The target is large ribosomal subunit protein uL11 from Methanospirillum hungatei JF-1, and the binder is a 117-residue nanobody, numbered sequentially and not by an antibody scheme. All structures and binding effects described here are computed, and nothing has been tested at the bench.

Target sequence: MAEVVEVLVPGGKATAGPPLGPALGPLGINVKAVVDEINKKTASFNGMQVPVRVEVDEKKNFTISVGIPPTTALIMKEAGVEKGSGEPNTKIVGDVPLEAAVTIAKMKLDDMLSYDLKNAVKEVVGTCVSLGITVSGKKPKDMLKEIDSGAHDAVLVG

Starting design: EVQLVESGGGLVQPGGSLRLSCAASGGSISDGQMGWFRQAPGKEREFVAAIYVSIGFTAYADSVKGRFTISADNSKNTAYLQMNSLKPEDTAVYYCAKARTFKRKDWGQGTLVTVSS

In silico complex, binder last:
């Protein structure tokens, strides 16, 4: 039976310490080799928290799957901010272009229940509400109304 | 892995209503997407509705907009699908789903809804 470890790591900057070392050490595999492979596969995320799944089979072989970062992390990276607003309705801390929200939505589409890009974009824009981040200079709630009206359908196809 | 158990299916006349429930255990519904899919005999499983529980955003298939409402109750760890104005075309096995990372979903076993006079 395979053993599975799922953790969030800083992309490209994972270490053999916690959480990976204690999770993987008892399995009797080469923790350094796992960490090296994780860092190779997550290098492009440069410190962003990334879900990683390490699967270890009965022969002590390992397979590494890299997940898609949380939507909040992707939005904050795009906006260039380190944390969201404590008062998101009144204190705006950043802006992302709608095109960036579409790119994020495309990345996350396979992890969503709906295979509908328009709905995926609305989820991303909706997440900007809680972060205090505007979309193409507009409040996220106003952008959601525009998306629902069809005003941005040309961008949402692709 | 979250275990999902659907209930509330049954036989109903056209124009009638049913409320489906999806009780979750082994994990919280508040940390992701919950949804409903359906599969009619001889057809592919199709998306019906989803709720993004933490932000309260809902999405619906065009065929059910205005007739079905998805909701969630975090205190009961349960998602619901209120189905109104049911049509024979709504006859299907309805499956509850929870989205997971790495392109995975947790599925319930399904509950049969039959809309027939």
């Amino acid at each position: 039976m395979a053993e599975v470890v799922e953790v969030l790591v800083p992309g490209g900057k994972a270490t053999a310490g916690p959480p990976l070392g204690p999770a993987l050490g008892p399995l009797g595999i080469n923790v350094k080799a796992v960490v090296d492979e994780i860092n190779k596969k997550t290098a492009s995320f440069n410190g962003m928290q990334v879900p990683v799944r390490v699967e270890v089979d009965e022969k002590k072989n390992f397979t590494i799957s890299v997940g898609i970062p949380p939507t909040t992390a992707l939005i904050m990276k795009e906006a260039g901010v380190e944390k969201g607003s404590g008062e998101p309705n009144t204190k705006i801390v950043g802006d992302v272009p709608l095109e960036a929200a579409v790119t994020i939505a495309k990345m996350k589409l396979d992890d969503m229940l709906s295979y509908d890009l328009k709905n995926a974009v609305k989820e991303v824009v909706g997440t900007c509400v809680s972060l205090g981040i505007t979309v193409s200079g507009k409040k996220p709630k106003d952008m959601l109304k525009e998306i629902d009206s069809g005003a941005h359908d040309a961008v949402l196809v692709g | 892995e979250v275990q999902l158990v659907e209930s509330g299916g049954g036989l109903v006349q056209p124009g009638g209503s049913l409320r489906l429930s999806c009780a979750a255990s082994g994990g919280s519904i508040s940390d992701g997407q919950m949804g409903w899919f359906r599969q009619a005999p001889g057809k592919e499983r199709e998306f019906v509705a989803a709720i993004y529980v933490s932000i309260g955003f809902t999405a619906y298939a065009d065929s059910v907009k205005g007739r079905f409402t998805i909701s969630a109750d975090n205190s009961k760890n349960t998602a619901y699908l209120q189905m109104n104005s049911l049509k024979p075309e709504d006859t299907a096995v309805y499956y509850c789903a929870k989205a997971r990372t790495f392109k995975r979903k947790d599925w319930g076993q399904g509950t049969l809804v039959t809309v027939s006079s």

The starting design surrounds target loop residue Leu113 with binder Gln33, Phe37, Phe47, Ala50, Ala99 and Lys105. CDR2 lies against target Met112 and the helix bearing Asn119, Lys122 and Glu123. In CDR3, Phe102 rests on the target's strands, while Lys103 and Arg104 form salt bridges with target Asp110 and Glu6, respectively. Each step mutates the working design, the best binder so far, and is compared with it.

## Step 1

The mutations are p.Gln33Val, p.Arg100Lys and p.Phe102Arg. Gln33 packs on target Met112 and Leu113 and hydrogen-bonds to the Leu113 backbone, Arg100 grazes Glu6 and Asp111, and Phe102 covers Pro51–Arg53 and Ser65–Gly67. Predicted affinity falls sharply, and no reliable pose emerges. Losing the hydrogen bond or putting a charge beside target Arg53 could each be responsible.

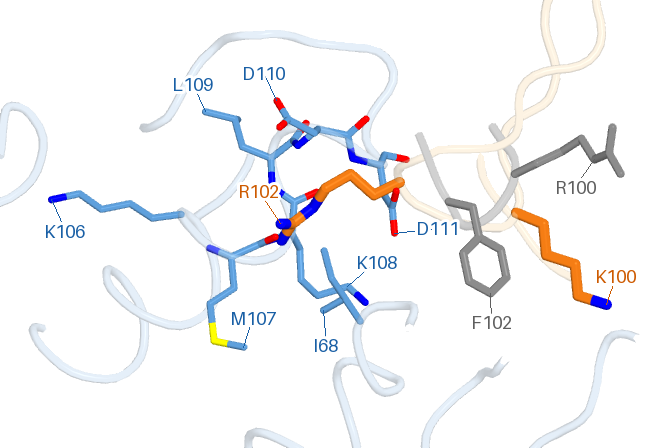
Mutations p.Phe102Arg and p.Arg100Lys overlaid on the earlier pose near target Lys106–Asp111, with old side chains gray, new ones orange and target residues blue. Only one of the repeated predictions is pictured each time, with dashes for its possible hydrogen bonds; the description keeps to bonds found in a majority of the models.

## Step 2

This step combines p.Phe57Tyr, p.Ala99Val and p.Lys103Tyr. Phe57 leans on target Lys122 and Ala99 on Leu113, while Lys103 pairs with Asp110 and bonds through its backbone to Asp111. The set is predicted to be severely damaging, leaving the binder's placement uncertain. Valine may crowd target Leu113, although no mutation is isolated.

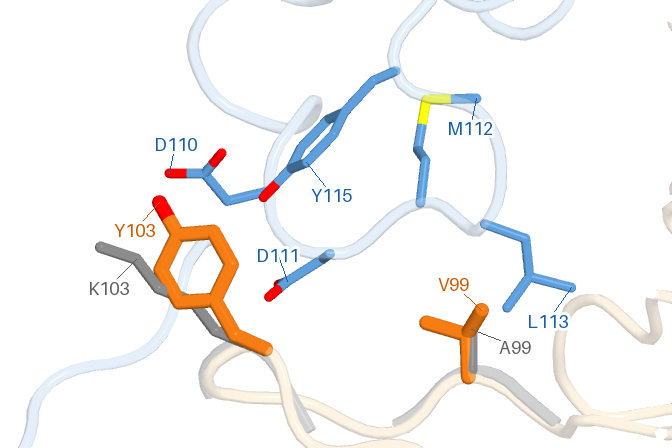
Mutations p.Lys103Tyr and p.Ala99Val overlaid on the earlier pose near target Asp110–Leu113 and Tyr115.

## Step 3

In CDR1, p.Gly35Tyr replaces a glycine that only brushes target Leu113. Computed binding goes down steeply. No dependable complex is obtained, plausibly because the ring fills space that the leucine needs.

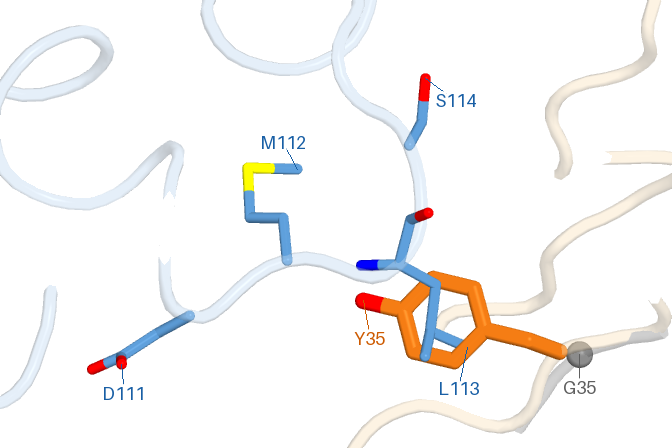
Mutation p.Gly35Tyr overlaid on the earlier pose beside target Asp111–Ser114.

## Step 4

The mutation p.Lys103Gly removes the side chain that packs and pairs with target Asp110. It is predicted to be tolerated, with no clear gain, so the working design keeps lysine. Glycine retains the backbone hydrogen bond to target Asp111, and binder Phe57 picks up contact with Glu123. The salt bridge appears to contribute little.

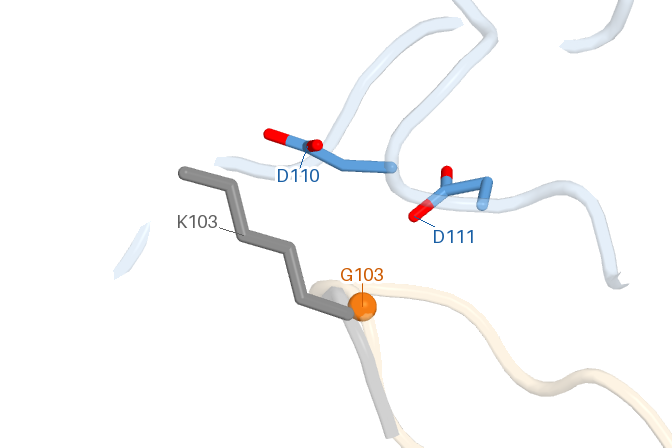
Mutation p.Lys103Gly with target Asp110 and Asp111.

## Step 5

Here p.Ser28Thr accompanies p.Tyr52Phe and p.Phe57Asn. Ser28 has no lasting target contact, Tyr52 packs on Met112 and Glu123, and Phe57 on Lys122. Predicted affinity rises, and all three are carried forward. Thr28 stays clear of the target, Phe52 keeps both partners, Asn57 skims Lys122 and Glu123, and binder Gln33 loses Met112. Shedding a hydroxyl near methionine or placing a small polar group by the charged helix may help, but the effects are not separated.

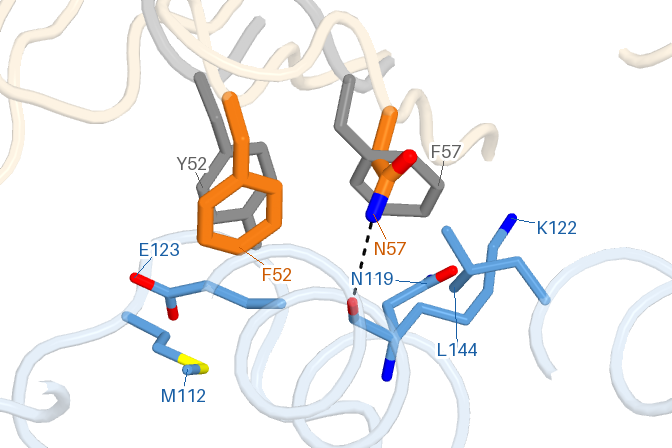
Mutations p.Tyr52Phe and p.Phe57Asn with target Met112, Asn119, Lys122 and Glu123.

## Step 6

The next variant carries p.Phe52Tyr, p.Lys103Gly and p.Lys105Arg. Phe52 touches target Met112 and Glu123, Lys103 engages Asp110 and Asp111, and Lys105 packs on Leu113 and hydrogen-bonds to Tyr115. The combination is computed to be unfavorable. Tyr52 loses Met112, Gly103 keeps only its backbone bond, and Arg105 stays on Leu113 but bonds to the Met112 backbone instead of Tyr115. Since glycine alone was neutral earlier, the other two mutations are likelier causes.

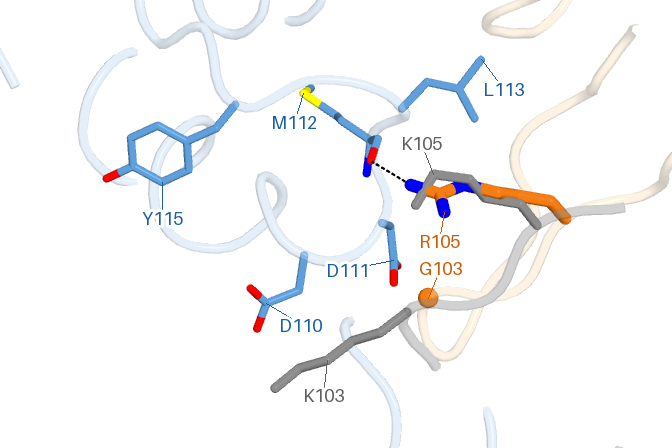
Mutations p.Lys105Arg and p.Lys103Gly with target Asp110–Leu113 and Tyr115.

## Step 7

With p.Phe52Leu, an aliphatic side chain replaces the ring lying on target Met112 and Glu123. Predicted affinity is essentially unchanged, and phenylalanine stays. Leucine contacts only Glu123, suggesting that neither an aromatic ring nor the Met112 contact is essential here.

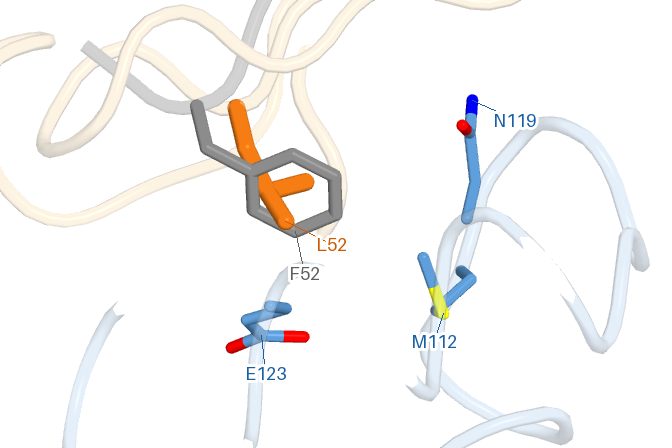
Mutation p.Phe52Leu with target Met112, Asn119 and Glu123.

## Step 8

This step joins p.Ala50Leu, p.Phe52Val and p.Phe102Leu. Ala50 contacts target Leu113, Phe52 contacts Met112 and Glu123, and Phe102 covers the strands while its backbone bonds to Asp111. Predicted affinity decreases greatly, with no credible pose. Crowding around target Leu113 and reduced packing at the other two positions are both possible explanations.

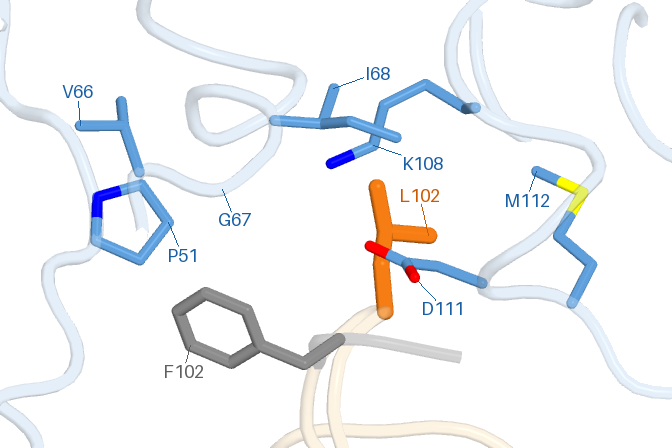
Mutation p.Phe102Leu overlaid on the earlier pose near target Pro51, Val66–Ile68 and Asp111.

## Step 9

The mutation p.Arg104Tyr replaces a residue that pairs with target Glu6 but also lies near the like-charged Arg53. It is predicted to be highly damaging, and the binder has no well-defined position. The salt bridge probably outweighs any repulsion, though the ring may also fit poorly.

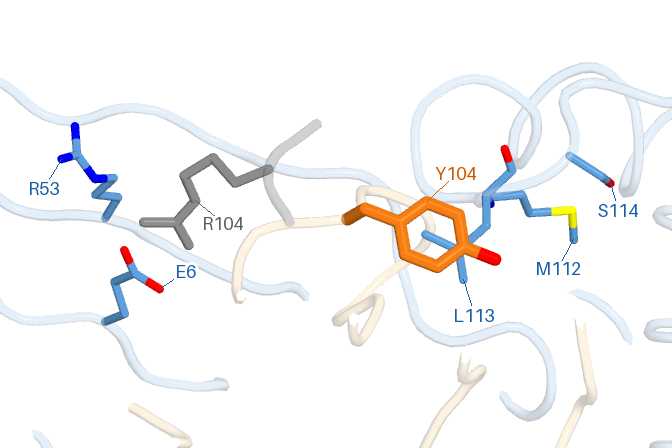
Mutation p.Arg104Tyr overlaid on the earlier pose with target Glu6, Arg53 and Met112–Ser114.

## Step 10

The mutations are p.Ala59His, p.Arg100Asn and p.Phe102Val. Ala59 lightly touches target Asn119, Arg100 grazes Glu6 and Asp111, and Phe102 spans the strand surface. Computed binding goes far down, and the pose is unreliable. Valine may be too short to cover the strands, but the other mutations could also contribute.

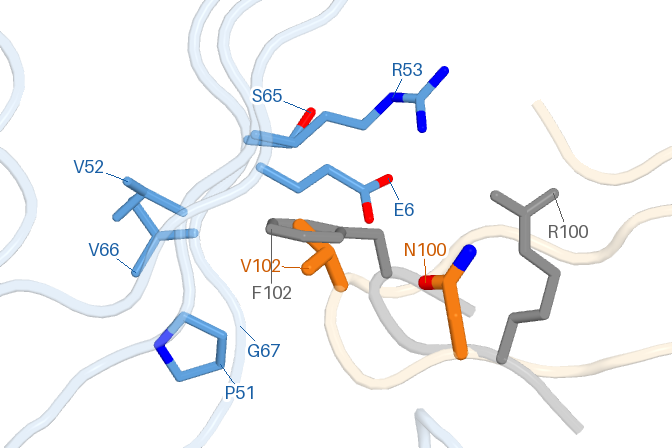
Mutations p.Phe102Val and p.Arg100Asn with target Glu6, Pro51–Arg53 and Ser65–Gly67.

## Step 11

In CDR2, p.Asn57Trp enlarges a residue that skims target Lys122 and Glu123. Predicted affinity falls. No trustworthy pose is available to explain this, although a bulky indole may suit the polar helix surface poorly.

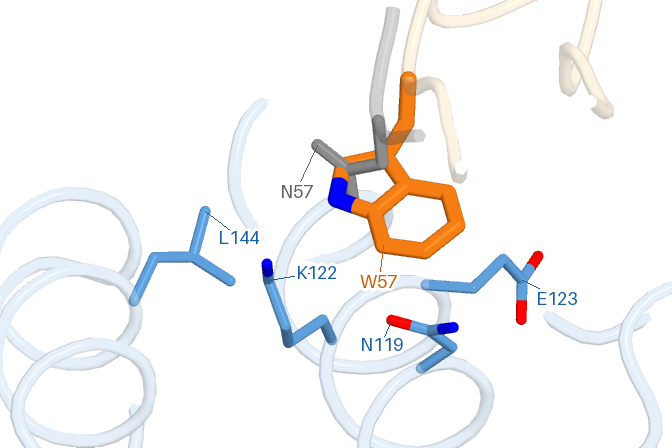
Mutation p.Asn57Trp with target Asn119, Lys122 and Glu123.

## Step 12

The mutation p.Ile55Thr alters a side chain in marginal contact with target Lys122, Glu123 and Thr127. It is predicted to be advantageous and enters the working design. Threonine hydrogen-bonds to Glu123 and packs on it and Gly126. The hydroxyl likely gives the carboxylate a partner that isoleucine cannot offer.

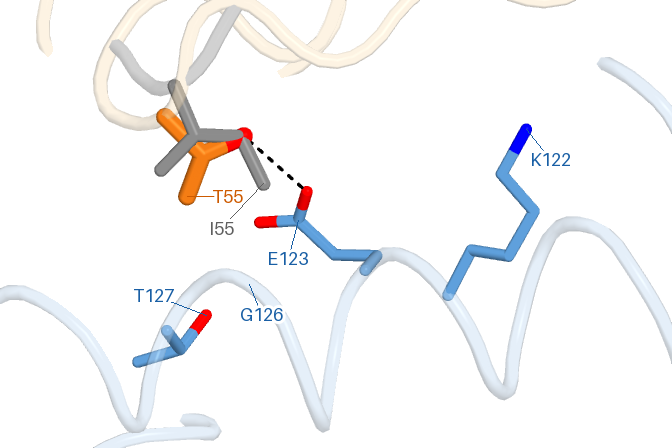
Mutation p.Ile55Thr with target Lys122, Glu123, Gly126 and Thr127.

## Step 13

Next, p.Ala59Thr extends the methyl group that rests on target Asn119. Predicted affinity increases, and the mutation is kept. Thr59 still packs there and adds a hydrogen bond to target Asp116. Binder Asn57 trades a bond to the Lys122 backbone for bonds to the side chain and backbone of Asn119, which the binder's Thr58 backbone also engages. This polar network probably accounts for the gain.

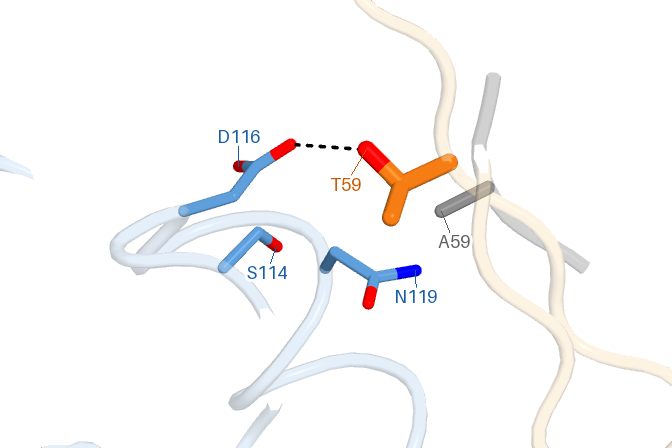
Mutation p.Ala59Thr with target Ser114, Asp116 and Asn119.

## Step 14

This variant combines p.Gly35Leu, p.Asn57Leu and p.Thr101His. Gly35 borders target Leu113, Asn57 hydrogen-bonds to Asn119, and Thr101 grazes Glu6, Pro51 and Asp111. The trio is computed to be strongly unfavorable and yields no convincing pose. Bulk at binder position 35 would echo step 3, and Leu57 cannot make side-chain hydrogen bonds, but neither cause is established.

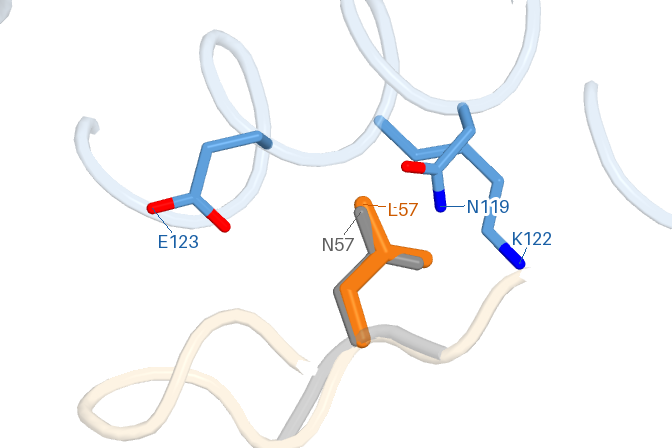
Mutation p.Asn57Leu overlaid on the earlier pose with target Asn119, Lys122 and Glu123.

## Step 15

Now p.Phe102Leu is tested alone, replacing the ring over target Pro51–Arg53 and Ser65–Gly67. Computed binding goes down. Leucine keeps most contacts, including the backbone bond to Asp111, but misses target Pro51 and Val52. Binder Asn57 exchanges its Asn119 bonds for packing on Lys122, and Thr59 releases Asp116. The broad ring may therefore steady the whole pose.

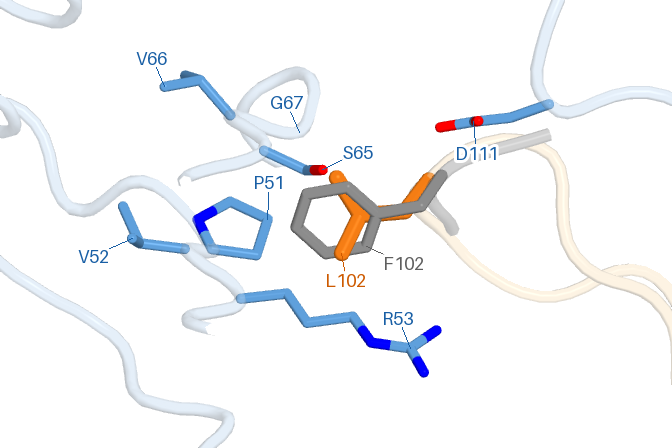
Mutation p.Phe102Leu with target Pro51–Arg53, Ser65–Gly67 and Asp111.

## Step 16

The mutation p.Lys105Glu reverses the charge of a residue packed against target Leu113. Predicted affinity decreases. Glutamate hardly reaches the leucine, binder Ala50 loses it too, and the bonds from binder Thr58 to Asn119 and Thr59 to Asp116 disappear. A shorter, acidic side chain is probably a poor match for this aspartate-rich loop.

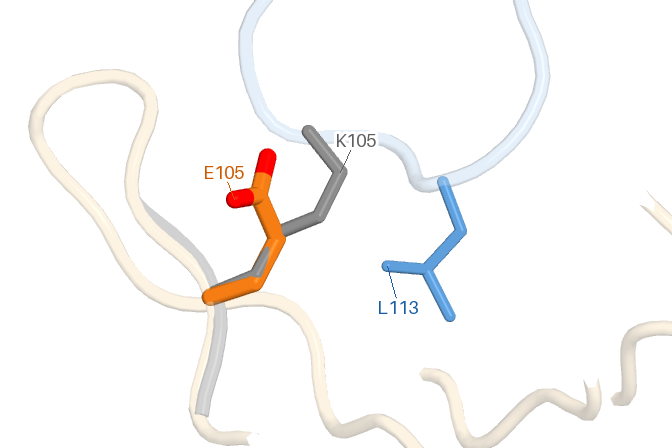
Mutation p.Lys105Glu with target Leu113.

## Step 17

On its own, p.Phe52Tyr adds a hydroxyl to the ring contacting target Met112 and Glu123. The change is predicted to be damaging. Both contacts persist, but binder Asn57 and Thr58 each lose a hydrogen bond to target Asn119, while Thr59 gains one. The hydroxyl may disturb this network, consistent with nonpolar leucine being tolerated earlier.

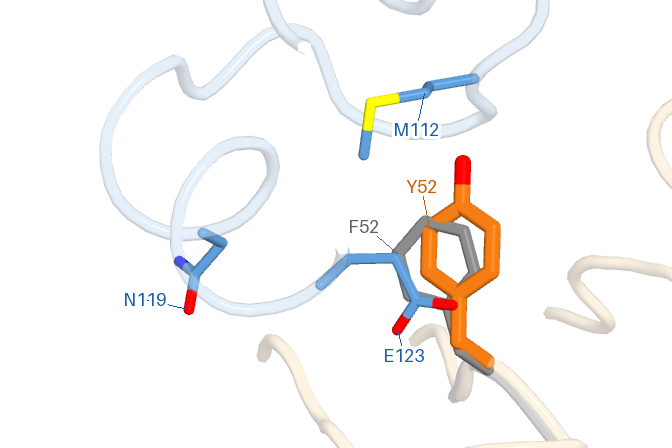
Mutation p.Phe52Tyr with target Met112, Asn119 and Glu123.

## Step 18

In CDR1, p.Gln33Thr shortens the side chain that packs on target Leu113 and hydrogen-bonds to its backbone. Predicted affinity falls steeply, and no reliable pose remains. Threonine is polar but probably cannot reach that backbone, a shortcoming valine would share in step 1.

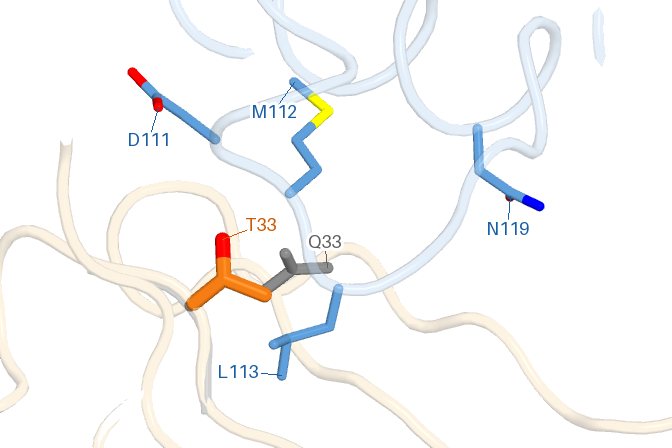
Mutation p.Gln33Thr overlaid on the earlier pose near target Asp111–Leu113 and Asn119.

## The resulting design

The best design is that of step 13, carrying p.Ser28Thr, p.Tyr52Phe, p.Ile55Thr, p.Phe57Asn and p.Ala59Thr. Its predicted binding is far better than that of the starting design, and the modelled interface is moderately confident.

Final design: EVQLVESGGGLVQPGGSLRLSCAASGGTISDGQMGWFRQAPGKEREFVAAIFVSTGNTTYADSVKGRFTISADNSKNTAYLQMNSLKPEDTAVYYCAKARTFKRKDWGQGTLVTVSS

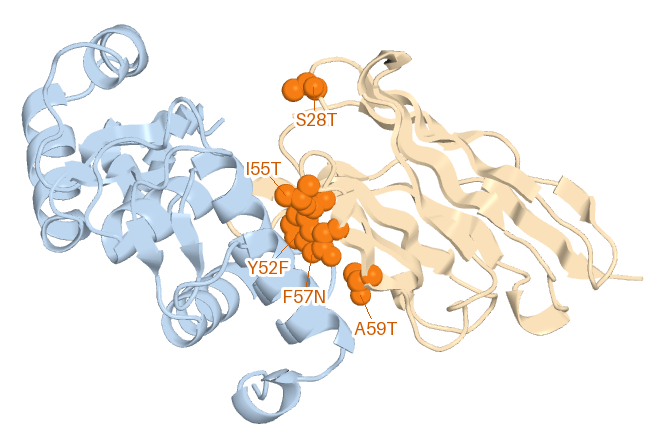
The whole final complex, with the target pale blue, the binder pale orange and side chains that differ from the start as orange spheres.

## What the target asks of a binder

The predictions favor a snug enclosure for target Leu113, built from binder Phe37, Phe47, Ala50, Ala99 and Lys105, with Gln33 reaching the leucine's backbone and Gly35 leaving room. Shortening Gln33, making position 105 acidic or adding bulk at 35 is disfavored. Larger residues at 50 and 99 are also suspect, though tested only in combinations.

In CDR3, the predictions favor the broad ring of Phe102 on the target's strands and Arg104 opposite target Glu6, whereas the Lys103 side chain appears dispensable. In CDR2, they favor nonpolar phenylalanine or leucine at 52 and small hydrogen-bonding residues nearby: Thr55 for target Glu123, Asn57 for Asn119 and Thr59 for Asp116. Tyrosine at 52 and tryptophan at 57 both lower predicted affinity and are best avoided.